The target is a DUF4327 domain-containing protein from Cyanophyceae.

Target sequence: MFNTASISVKYSIDLIQEEARNLIQQRKLDRQQPIYTLCQFIPAREWPSVENELERHGYLLRDHLIDLLGSETWQED

Starting minibinder sequence: SSAWERLKEIYEAMENYEELRFFRQIAREIYEFHENGGGDEAELFAMMEFSRNYSKKFANILKAEGDESEEVKSEISLLEMLIKVLEELIAEQ

Co-folded model of the target and the binder:
């Protein structure tokens, strides 16, 4: 059993996606809005880390939040 | 110089300030949308309005924090210059 010295990535892509989902569920953002609207909910000193992670995964700031969340279906009907 | 040339000068000056990285990147995208000419004008206008509005909010946050360092004063100044240039560009639409 190996204990990796886990370094918590403060803003992994999974955390960014989860936060975006939460904001949409809370109706603070909409799926059709651009990804850059996330900056309103992230401290400005931390935004560079979020932007780097998005870029690493090929996301553009002008893409829509639905693109960040993939082809997940939010329709329950 | 044109408002577009001033926008470019402003976002280039922002490169030295990590806390302004969002504002630099969005301003650069606005400039490049204009220079390339093939984009959706409604998207360009939305980026301008968002950037102007959020720049105002962030400058106010920095002012309220009361940090009088030269670095923060420069950040506020650059944000205010960005706001002014974006308001000029928005008015030209």
């Amino acid at each position: 059993m190996f204990n990796t010295a886990s370094i918590s990535v403060k803003y992994s892509i999974d955390l960014i996606q989860e936060e975006a989902r939460n904001l949409i569920q809370q109706r603070k953002l909409d799926r059709q809005q651009p990804i850059y609207t996330l900056c309103q909910f992230i401290p400005a000193r931390e935004w560079p880390s979020v932007e780097n992670e998005l870029e690493r995964h090929g996301y553009l700031l002008r893409d829509h939040l639905i693109d960040l969340l993939g082809s997940e279906t939010w329709q329950e009907d | 110089s044109s408002a577009w040339e001033r926008l470019k000068e402003i976002y280039e000056a922002m490169e030295n300030y990590e806390e302004l990285r969002f504002f630099r990147q969005i301003a650069r995208e606005i400039y490049e949308f204009h220079e390339n000419g093939g984009g959706d004008e409604a998207e360009l206008f939305a980026m301008m309005e968002f950037s102007r509005n959020y720049s105002k909010k962030f400058a106010n946050i920095l002012k309220a924090e009361g940090d009088e360092s030269e670095e923060v004063k420069s950040e506020i100044s650059l944000l205010e210059m960005l706001i002014k240039v974006l308001e000029e560009l928005i008015a030209e639409q």

All structures and binding outcomes described here are computed, and none is measured.

The first step changes binder Phe22 to Ile, Ile26 to Leu and Tyr54 to Ala, in a design with no reliable placement on the target. Introduced together, these edits give a predicted affinity that is greatly improved, and the variant becomes the parent sequence. Ile22 rests against target Cys39 and Trp47, and Leu26 against target Tyr36, while Ala54 makes no lasting contact. Smaller or reshaped side chains may let the binder's second and third helices approach this hydrophobic patch, although no edit can be credited alone.

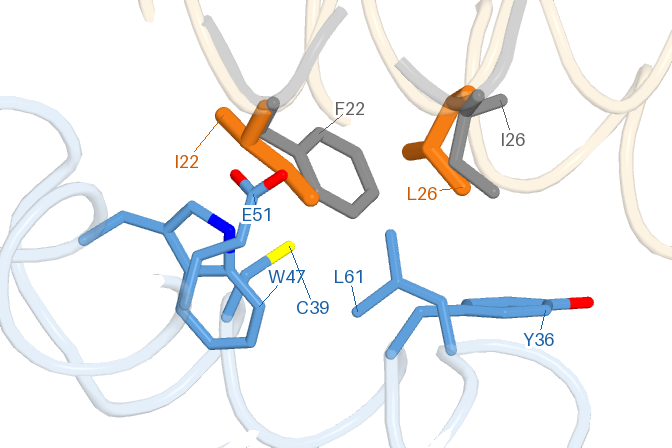
Binder Phe22 to Ile and Ile26 to Leu near target Tyr36, Cys39 and Trp47, with old side chains gray, new ones orange and target residues blue. Each close-up shows one of several predicted models, with close polar atoms joined by dashes; the text counts only contacts that most of the models share.

The next step changes Phe33 to Glu, Ala46 to Phe and Met47 to Trp. In the parent sequence, Phe33 contacts target Arg62, Ala46 grazes target Tyr36, and Met47 lies against both. These edits within the binding region strongly disfavor predicted binding and are dropped. No dependable complex emerges, possibly because two large rings on the third helix crowd target Tyr36.

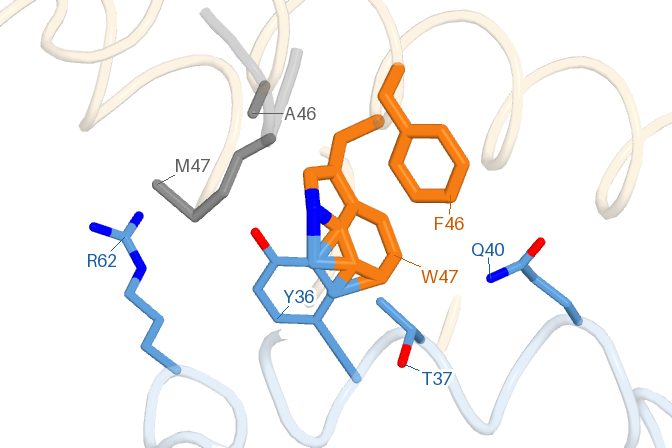
Binder Met47 to Trp and Ala46 to Phe, with target Tyr36, Gln40 and Arg62.

Glu19 to Lys, Leu26 to Ile and Phe33 to Gln alter a loop residue salt-bridged to target Arg45 and the helical contacts with target Tyr36 and Arg62. According to the prediction, they make the binder much worse at holding the target. Its position becomes uncertain. Lysine may be repelled by target Arg45, and isoleucine, which branches close to the backbone, may fit less well than leucine.

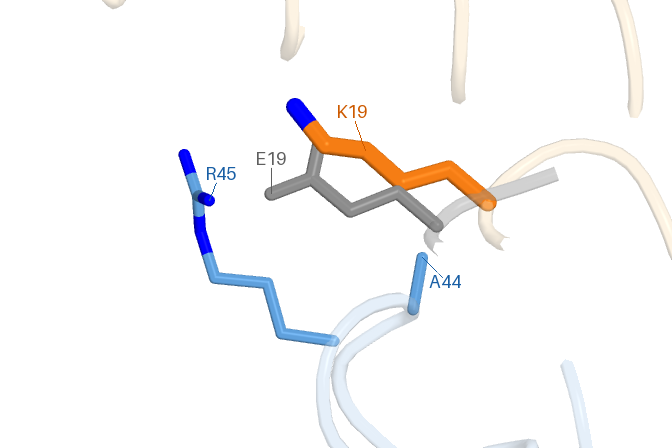
Binder Glu19 to Lys beside target Ala44 and Arg45.

The fourth step combines Glu18 to Pro, Ile22 to Gln and Phe50 to Asp. Glu18 touches target Pro48, Ile22 meets target Cys39 and Trp47, and Phe50, on the third helix, covers target Tyr36, Thr37, Cys39 and Gln40. The edits give a computed affinity that is severely compromised. No binding mode is resolved, plausibly because polar groups at binder positions 22 and 50 are costly to bury.

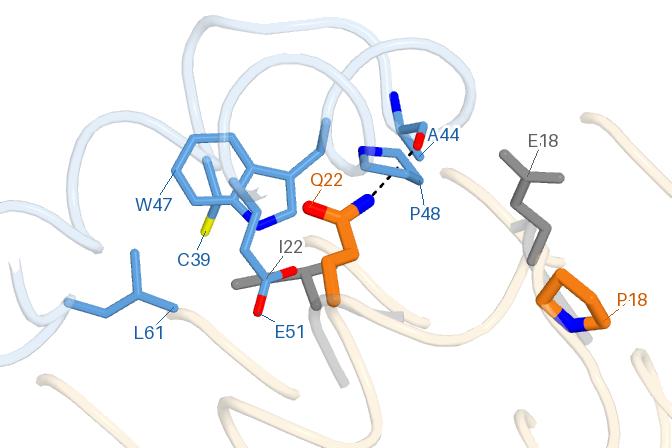
Binder Ile22 to Gln and Glu18 to Pro, with target Cys39, Trp47 and Pro48.

Gln25 to Tyr replaces a side chain that hydrogen-bonds to target Glu51 and leans on target Leu61. It comes with Phe50 to Tyr, over the patch around target Tyr36, and Leu62 to Gln, at the edge of target Arg45. This set heavily disfavors modelled binding. The new contacts cannot be assigned, but Tyr25 may be too large to preserve the hydrogen bond, and Tyr50 may bury an unpaired hydroxyl.

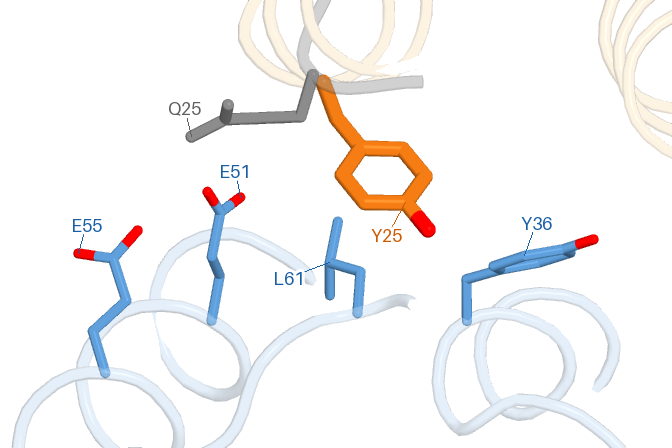
Binder Gln25 to Tyr, overlaid on the parent pose near target Glu51, Glu55 and Leu61.

Gln25 to Tyr then recurs with Arg21 to Gln and Glu29 to Trp, all on the second helix. Gln25 and Arg21 both meet target Glu51, Arg21 also contacts target Pro48 and hydrogen-bonds to target Asn52, and Glu29 brushes target Arg62. The binder is predicted to be far worse at holding the target. It finds no settled orientation, perhaps because two neighboring hydrogen-bonding residues are disturbed at once.

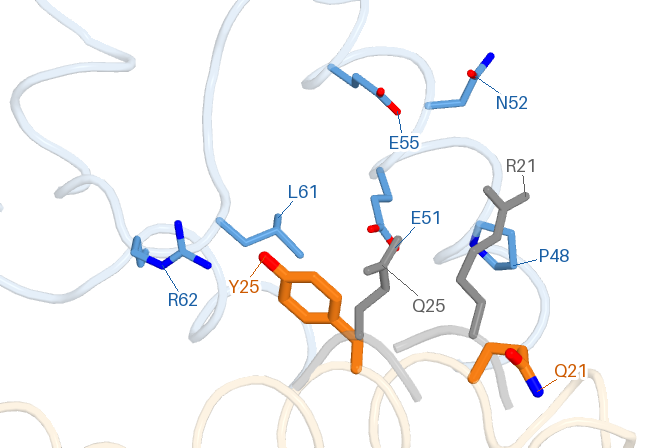
Binder Gln25 to Tyr and Arg21 to Gln, with target Pro48, Glu51 and Asn52.

The seventh step changes Glu29 to Asp, Met47 to Phe and Met48 to Leu. Glu29 just reaches target Arg62, Met47 sits against target Tyr36 and Arg62, and Met48 has no regular partner. The resulting affinity is expected to be much weaker. The complex is poorly defined. A rigid ring may fit badly at binder position 47, and aspartate generally supports a helix less well than glutamate.

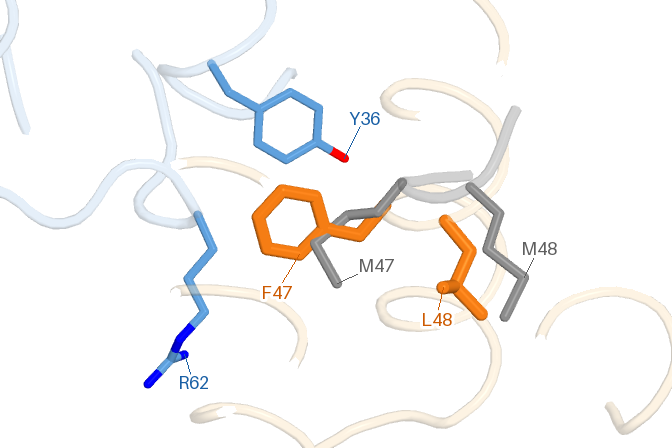
Binder Met47 to Phe and Met48 to Leu, with target Tyr36 and Arg62.

Arg21 to Met, Glu29 to Ile and Glu43 to Phe replace the arginine facing target Pro48, Glu51 and Asn52 and two glutamates bordering target Arg62. Together they strongly disfavor predicted binding. No reliable interface is obtained. Methionine cannot reproduce arginine's hydrogen bonding, which may contribute, but its effect is not separable from the others.

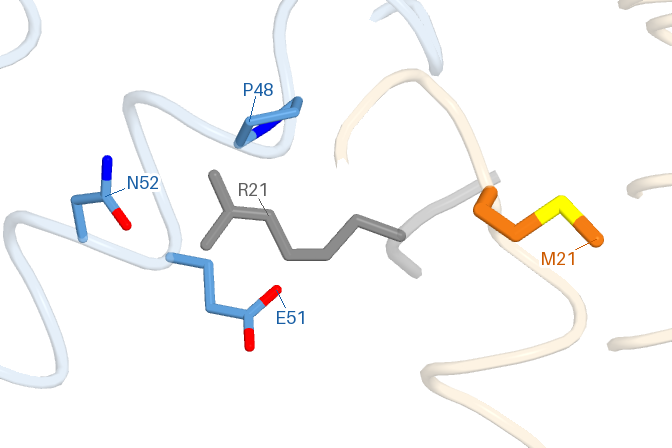
Binder Arg21 to Met, overlaid on the parent pose near target Pro48, Glu51 and Asn52.

The ninth step brings Arg21 to Pro, Phe50 to Leu and Leu62 to Tyr, at the contacts around target Glu51, around target Tyr36 and, marginally, with target Arg45. According to the prediction, these edits leave the binder much less able to hold the target. Its placement is unresolved. Proline probably distorts the second helix, and leucine offers less surface than a phenyl ring.

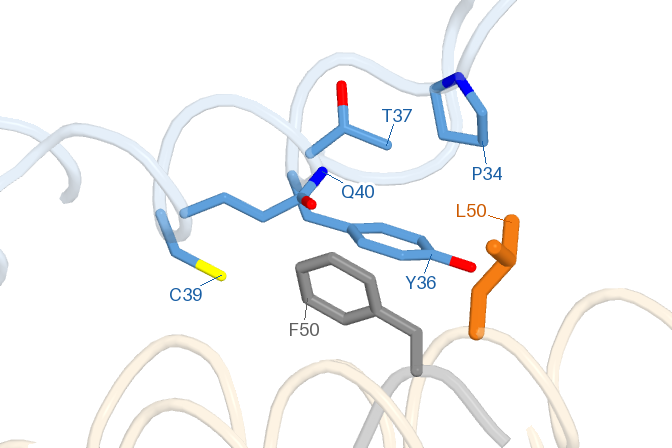
Binder Phe50 to Leu, with target Tyr36, Thr37, Cys39 and Gln40.

Arg21 to His, Leu26 to Met and Glu29 to Phe follow, at residues that respectively hydrogen-bond to target Asn52, rest on target Tyr36 and skim target Arg62. Introduced into the binder, they give a predicted affinity that is compromised, and the parent sequence stays. His21 hydrogen-bonds to target Glu51 but lacks the contacts with target Pro48 and Asn52, and Met26 only grazes target Tyr36. Phe29 settles against target Tyr36, Leu61 and Arg62, while binder Met47 loses its contact with that arginine. The added aromatic packing apparently does not repay these losses.

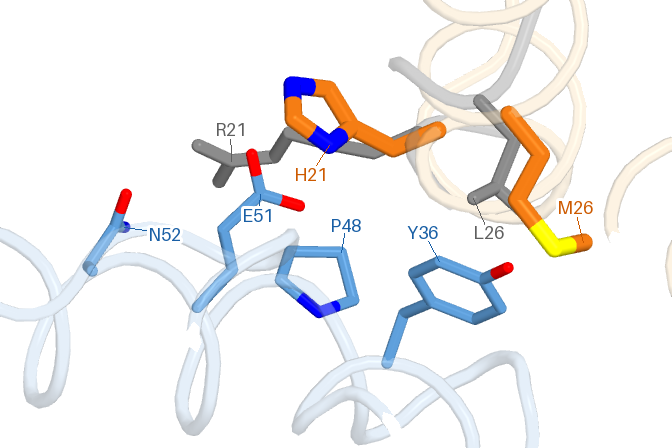
Binder Arg21 to His and Leu26 to Met, with target Tyr36, Pro48, Glu51 and Asn52.

The eleventh step joins Glu29 to Asp and Glu43 to His, both at the fringe of target Arg62, with Phe50 to Met, over target Tyr36 and its neighbors. The combination sharply disfavors computed binding. No trustworthy contacts remain to inspect, but flexible methionine may be a poor substitute for the broad, flat ring.

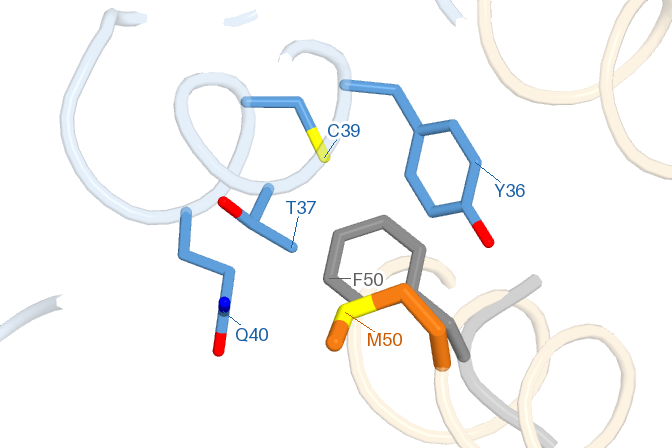
Binder Phe50 to Met, with target Tyr36, Thr37, Cys39 and Gln40.

Leu26 to Tyr and Phe50 to Tyr alter two residues that share target Tyr36, and Leu62 to Ile alters a slight contact with target Arg45. In the model, they make the binder far worse at holding the target. The bound arrangement is unclear, and the added bulk and hydroxyl groups may be hard to accommodate around the same target ring.

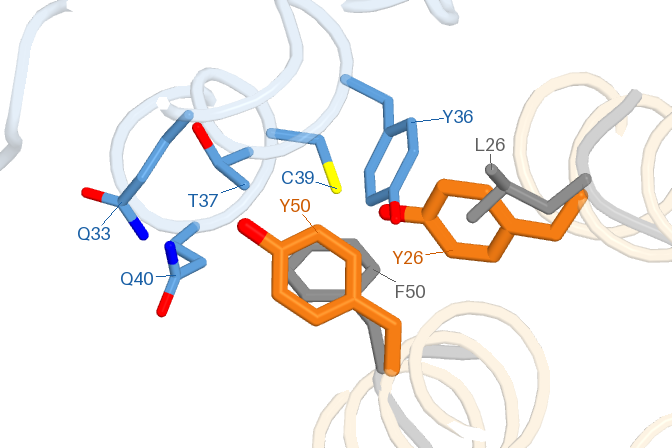
Binder Phe50 to Tyr and Leu26 to Tyr, overlaid on the parent pose near target Tyr36, Cys39 and Gln40.

The next edits are Glu19 to Arg, Arg21 to Lys and Glu65 to Trp. Both glutamates form salt bridges with target Arg45, while Arg21 reaches target Pro48, Glu51 and Asn52. The edits give a modelled affinity that is greatly reduced. The binder has no clear docking position, possibly because target Arg45 loses both acidic partners and faces a like charge.

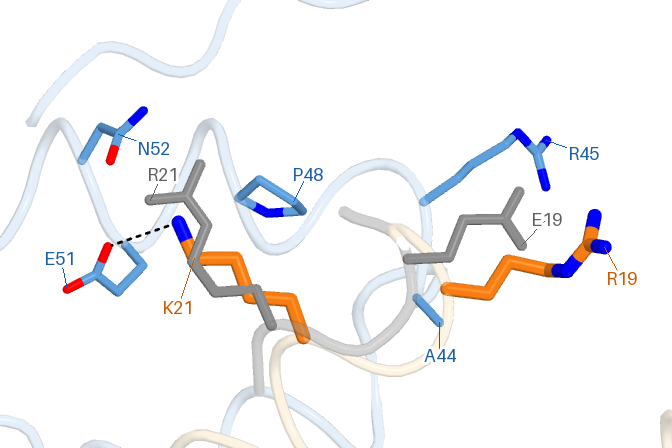
Binder Arg21 to Lys and Glu19 to Arg, with target Arg45, Glu51 and Asn52.

The fourteenth step changes Ile22 to Val, Leu26 to Trp and Glu43 to Asp. Ile22 contacts target Cys39 and Trp47, Leu26 contacts target Tyr36, and Glu43 lightly meets target Arg62. These edits are predicted to strongly disfavor binding. No consistent fit is found. Valine may underfill one site while tryptophan overfills the next.

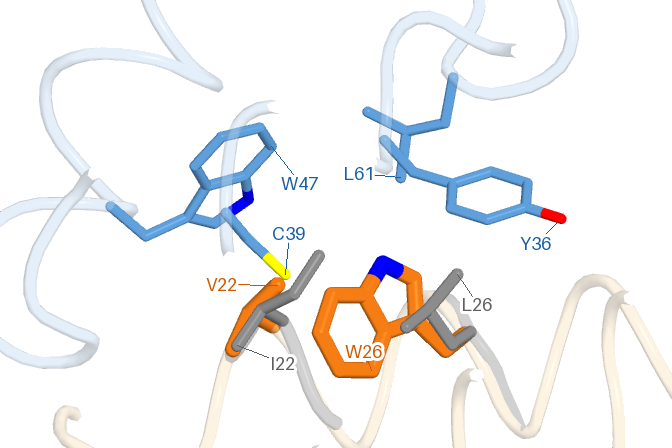
Binder Ile22 to Val and Leu26 to Trp, overlaid on the parent pose near target Tyr36, Cys39 and Trp47.

Glu18 to Trp, Phe33 to His and Phe50 to His affect contacts with target Pro48, target Arg62 and the patch around target Tyr36, respectively. According to the prediction, the binder becomes much worse at holding the target. Its interface is undefined. Histidine retains a ring but is smaller and more polar, which may suit binder position 50 poorly.

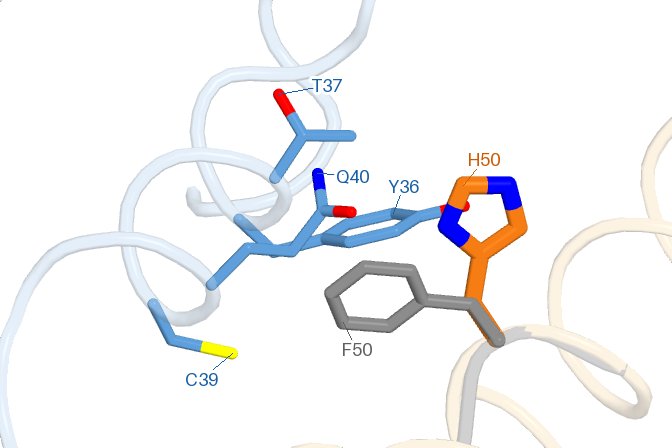
Binder Phe50 to His, overlaid on the parent pose near target Tyr36, Thr37, Cys39 and Gln40.

Glu18 to Trp is next combined with Glu19 to Tyr and Phe50 to Tyr, replacing the loop residues on target Pro48 and Arg45 and the ring over target Tyr36. The expected affinity is severely compromised. The model cannot place the binder with certainty. An unfavorable hydroxyl at position 50 would fit the earlier Tyr50 variants, although the loop edits could also be responsible.

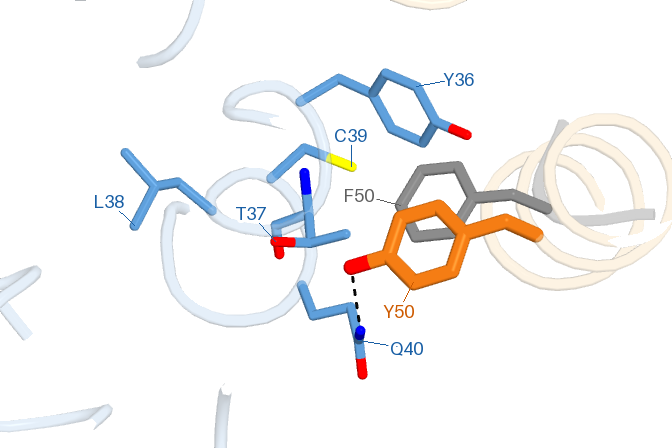
Binder Phe50 to Tyr, with target Tyr36, Thr37, Cys39 and Gln40.

The seventeenth step changes Glu19 to Asn, Leu26 to His and Phe58 to His, whose partners on the target are Arg45, Tyr36 and Ala44, respectively. These edits heavily disfavor predicted binding. No convincing complex results, plausibly because two hydrophobic contacts turn polar and the short asparagine offers little in place of the salt bridge.

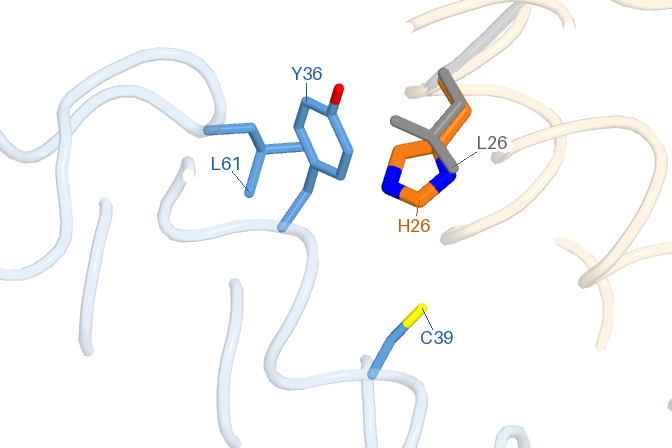
Binder Leu26 to His, overlaid on the parent pose near target Tyr36, Cys39 and Leu61.

Glu19 to Trp, Glu29 to Ile and Met47 to Gln replace a salt bridge with target Arg45, a marginal contact with target Arg62, and packing against target Tyr36 and Arg62. According to the prediction, they make the binder far better at holding the target, and all three enter the parent sequence. Trp19 lies against target Arg45, Ile29 brushes target Tyr36 and Leu61, and Gln47 only skims target Tyr36. Binder Phe33 no longer rests on target Arg62. The broad indole may compensate for the lost salt bridge while binder Glu65 still pairs with target Arg45. No edit is isolated, however, and the contacts do not fully explain so large a gain.

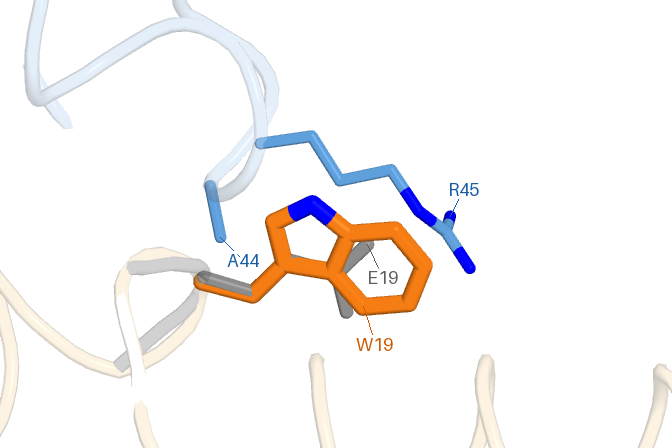
Binder Glu19 to Trp beside target Ala44 and Arg45.

The following step changes Trp19 to Glu, Ile22 to Phe and Phe58 to Leu. Trp19 contacts target Arg45, Ile22 target Cys39 and Trp47, and Phe58 target Ala44. Introduced into the new parent sequence, the edits give a predicted affinity that is greatly diminished, and they are dropped. Like the starting design, which also carries Phe22, this variant lacks a reliable placement, suggesting that the ring may be too bulky there. The other two edits may add to the loss.

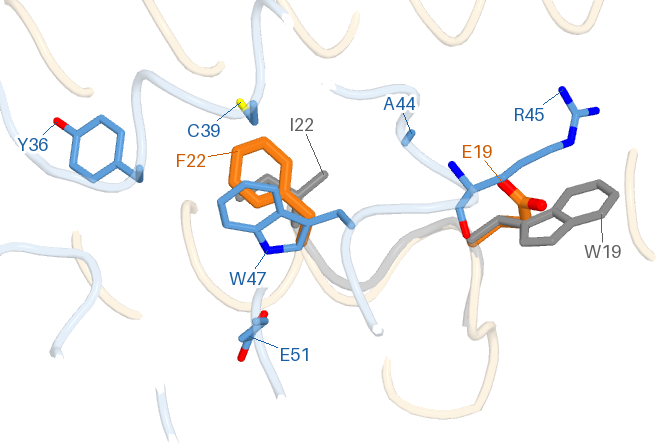
Binder Ile22 to Phe and Trp19 to Glu, overlaid on the parent pose near target Cys39, Arg45 and Trp47.

The best design of the series carries Glu19 to Trp, Phe22 to Ile, Ile26 to Leu, Glu29 to Ile, Met47 to Gln and Tyr54 to Ala. Its interface is modelled with confidence, and its predicted binding is far better than that of the starting design.

Final sequence: SSAWERLKEIYEAMENYEWLRIFRQLARIIYEFHENGGGDEAELFAQMEFSRNASKKFANILKAEGDESEEVKSEISLLEMLIKVLEELIAEQ

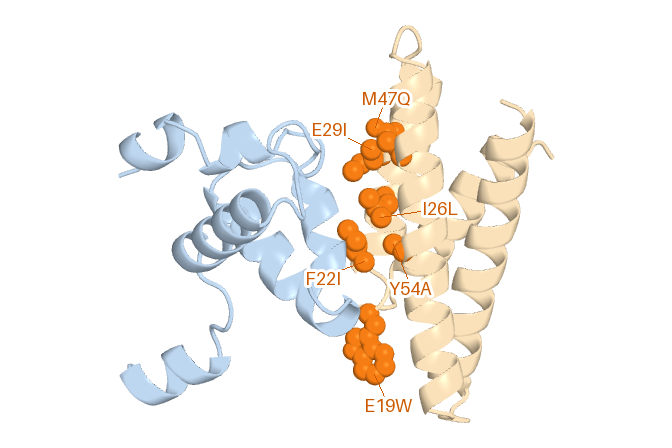
The whole final complex, with the target pale blue, the binder pale orange and side chains that differ from the start as orange spheres.

The predictions favor a binder with a closely fitted hydrophobic center: Ile22 against target Cys39 and Trp47, Leu26 against target Tyr36, and Phe50 across target Tyr36, Thr37, Cys39 and Gln40. Binder Phe23 and Phe58 extend this surface over target Ala44. Beside it they favor long hydrogen-bonding side chains, with Arg21 forming a salt bridge to target Glu51 and a hydrogen bond to target Asn52, and Gln25 also bonding to that glutamate. Target Arg45 is best met by an aromatic and an acidic partner, binder Trp19 and Glu65. Binder Ile29, Gln47 and Ala54 accompany the gains with little or no contact, and close packing on target Arg62 appears dispensable.

Because every step combines edits, the features to avoid are inferred. The predictions disfavor variants that place polar or resized side chains at binder positions 22 and 26, replace Phe50, Arg21 or Gln25, put a large ring at position 47, or bring positive charge next to target Arg45.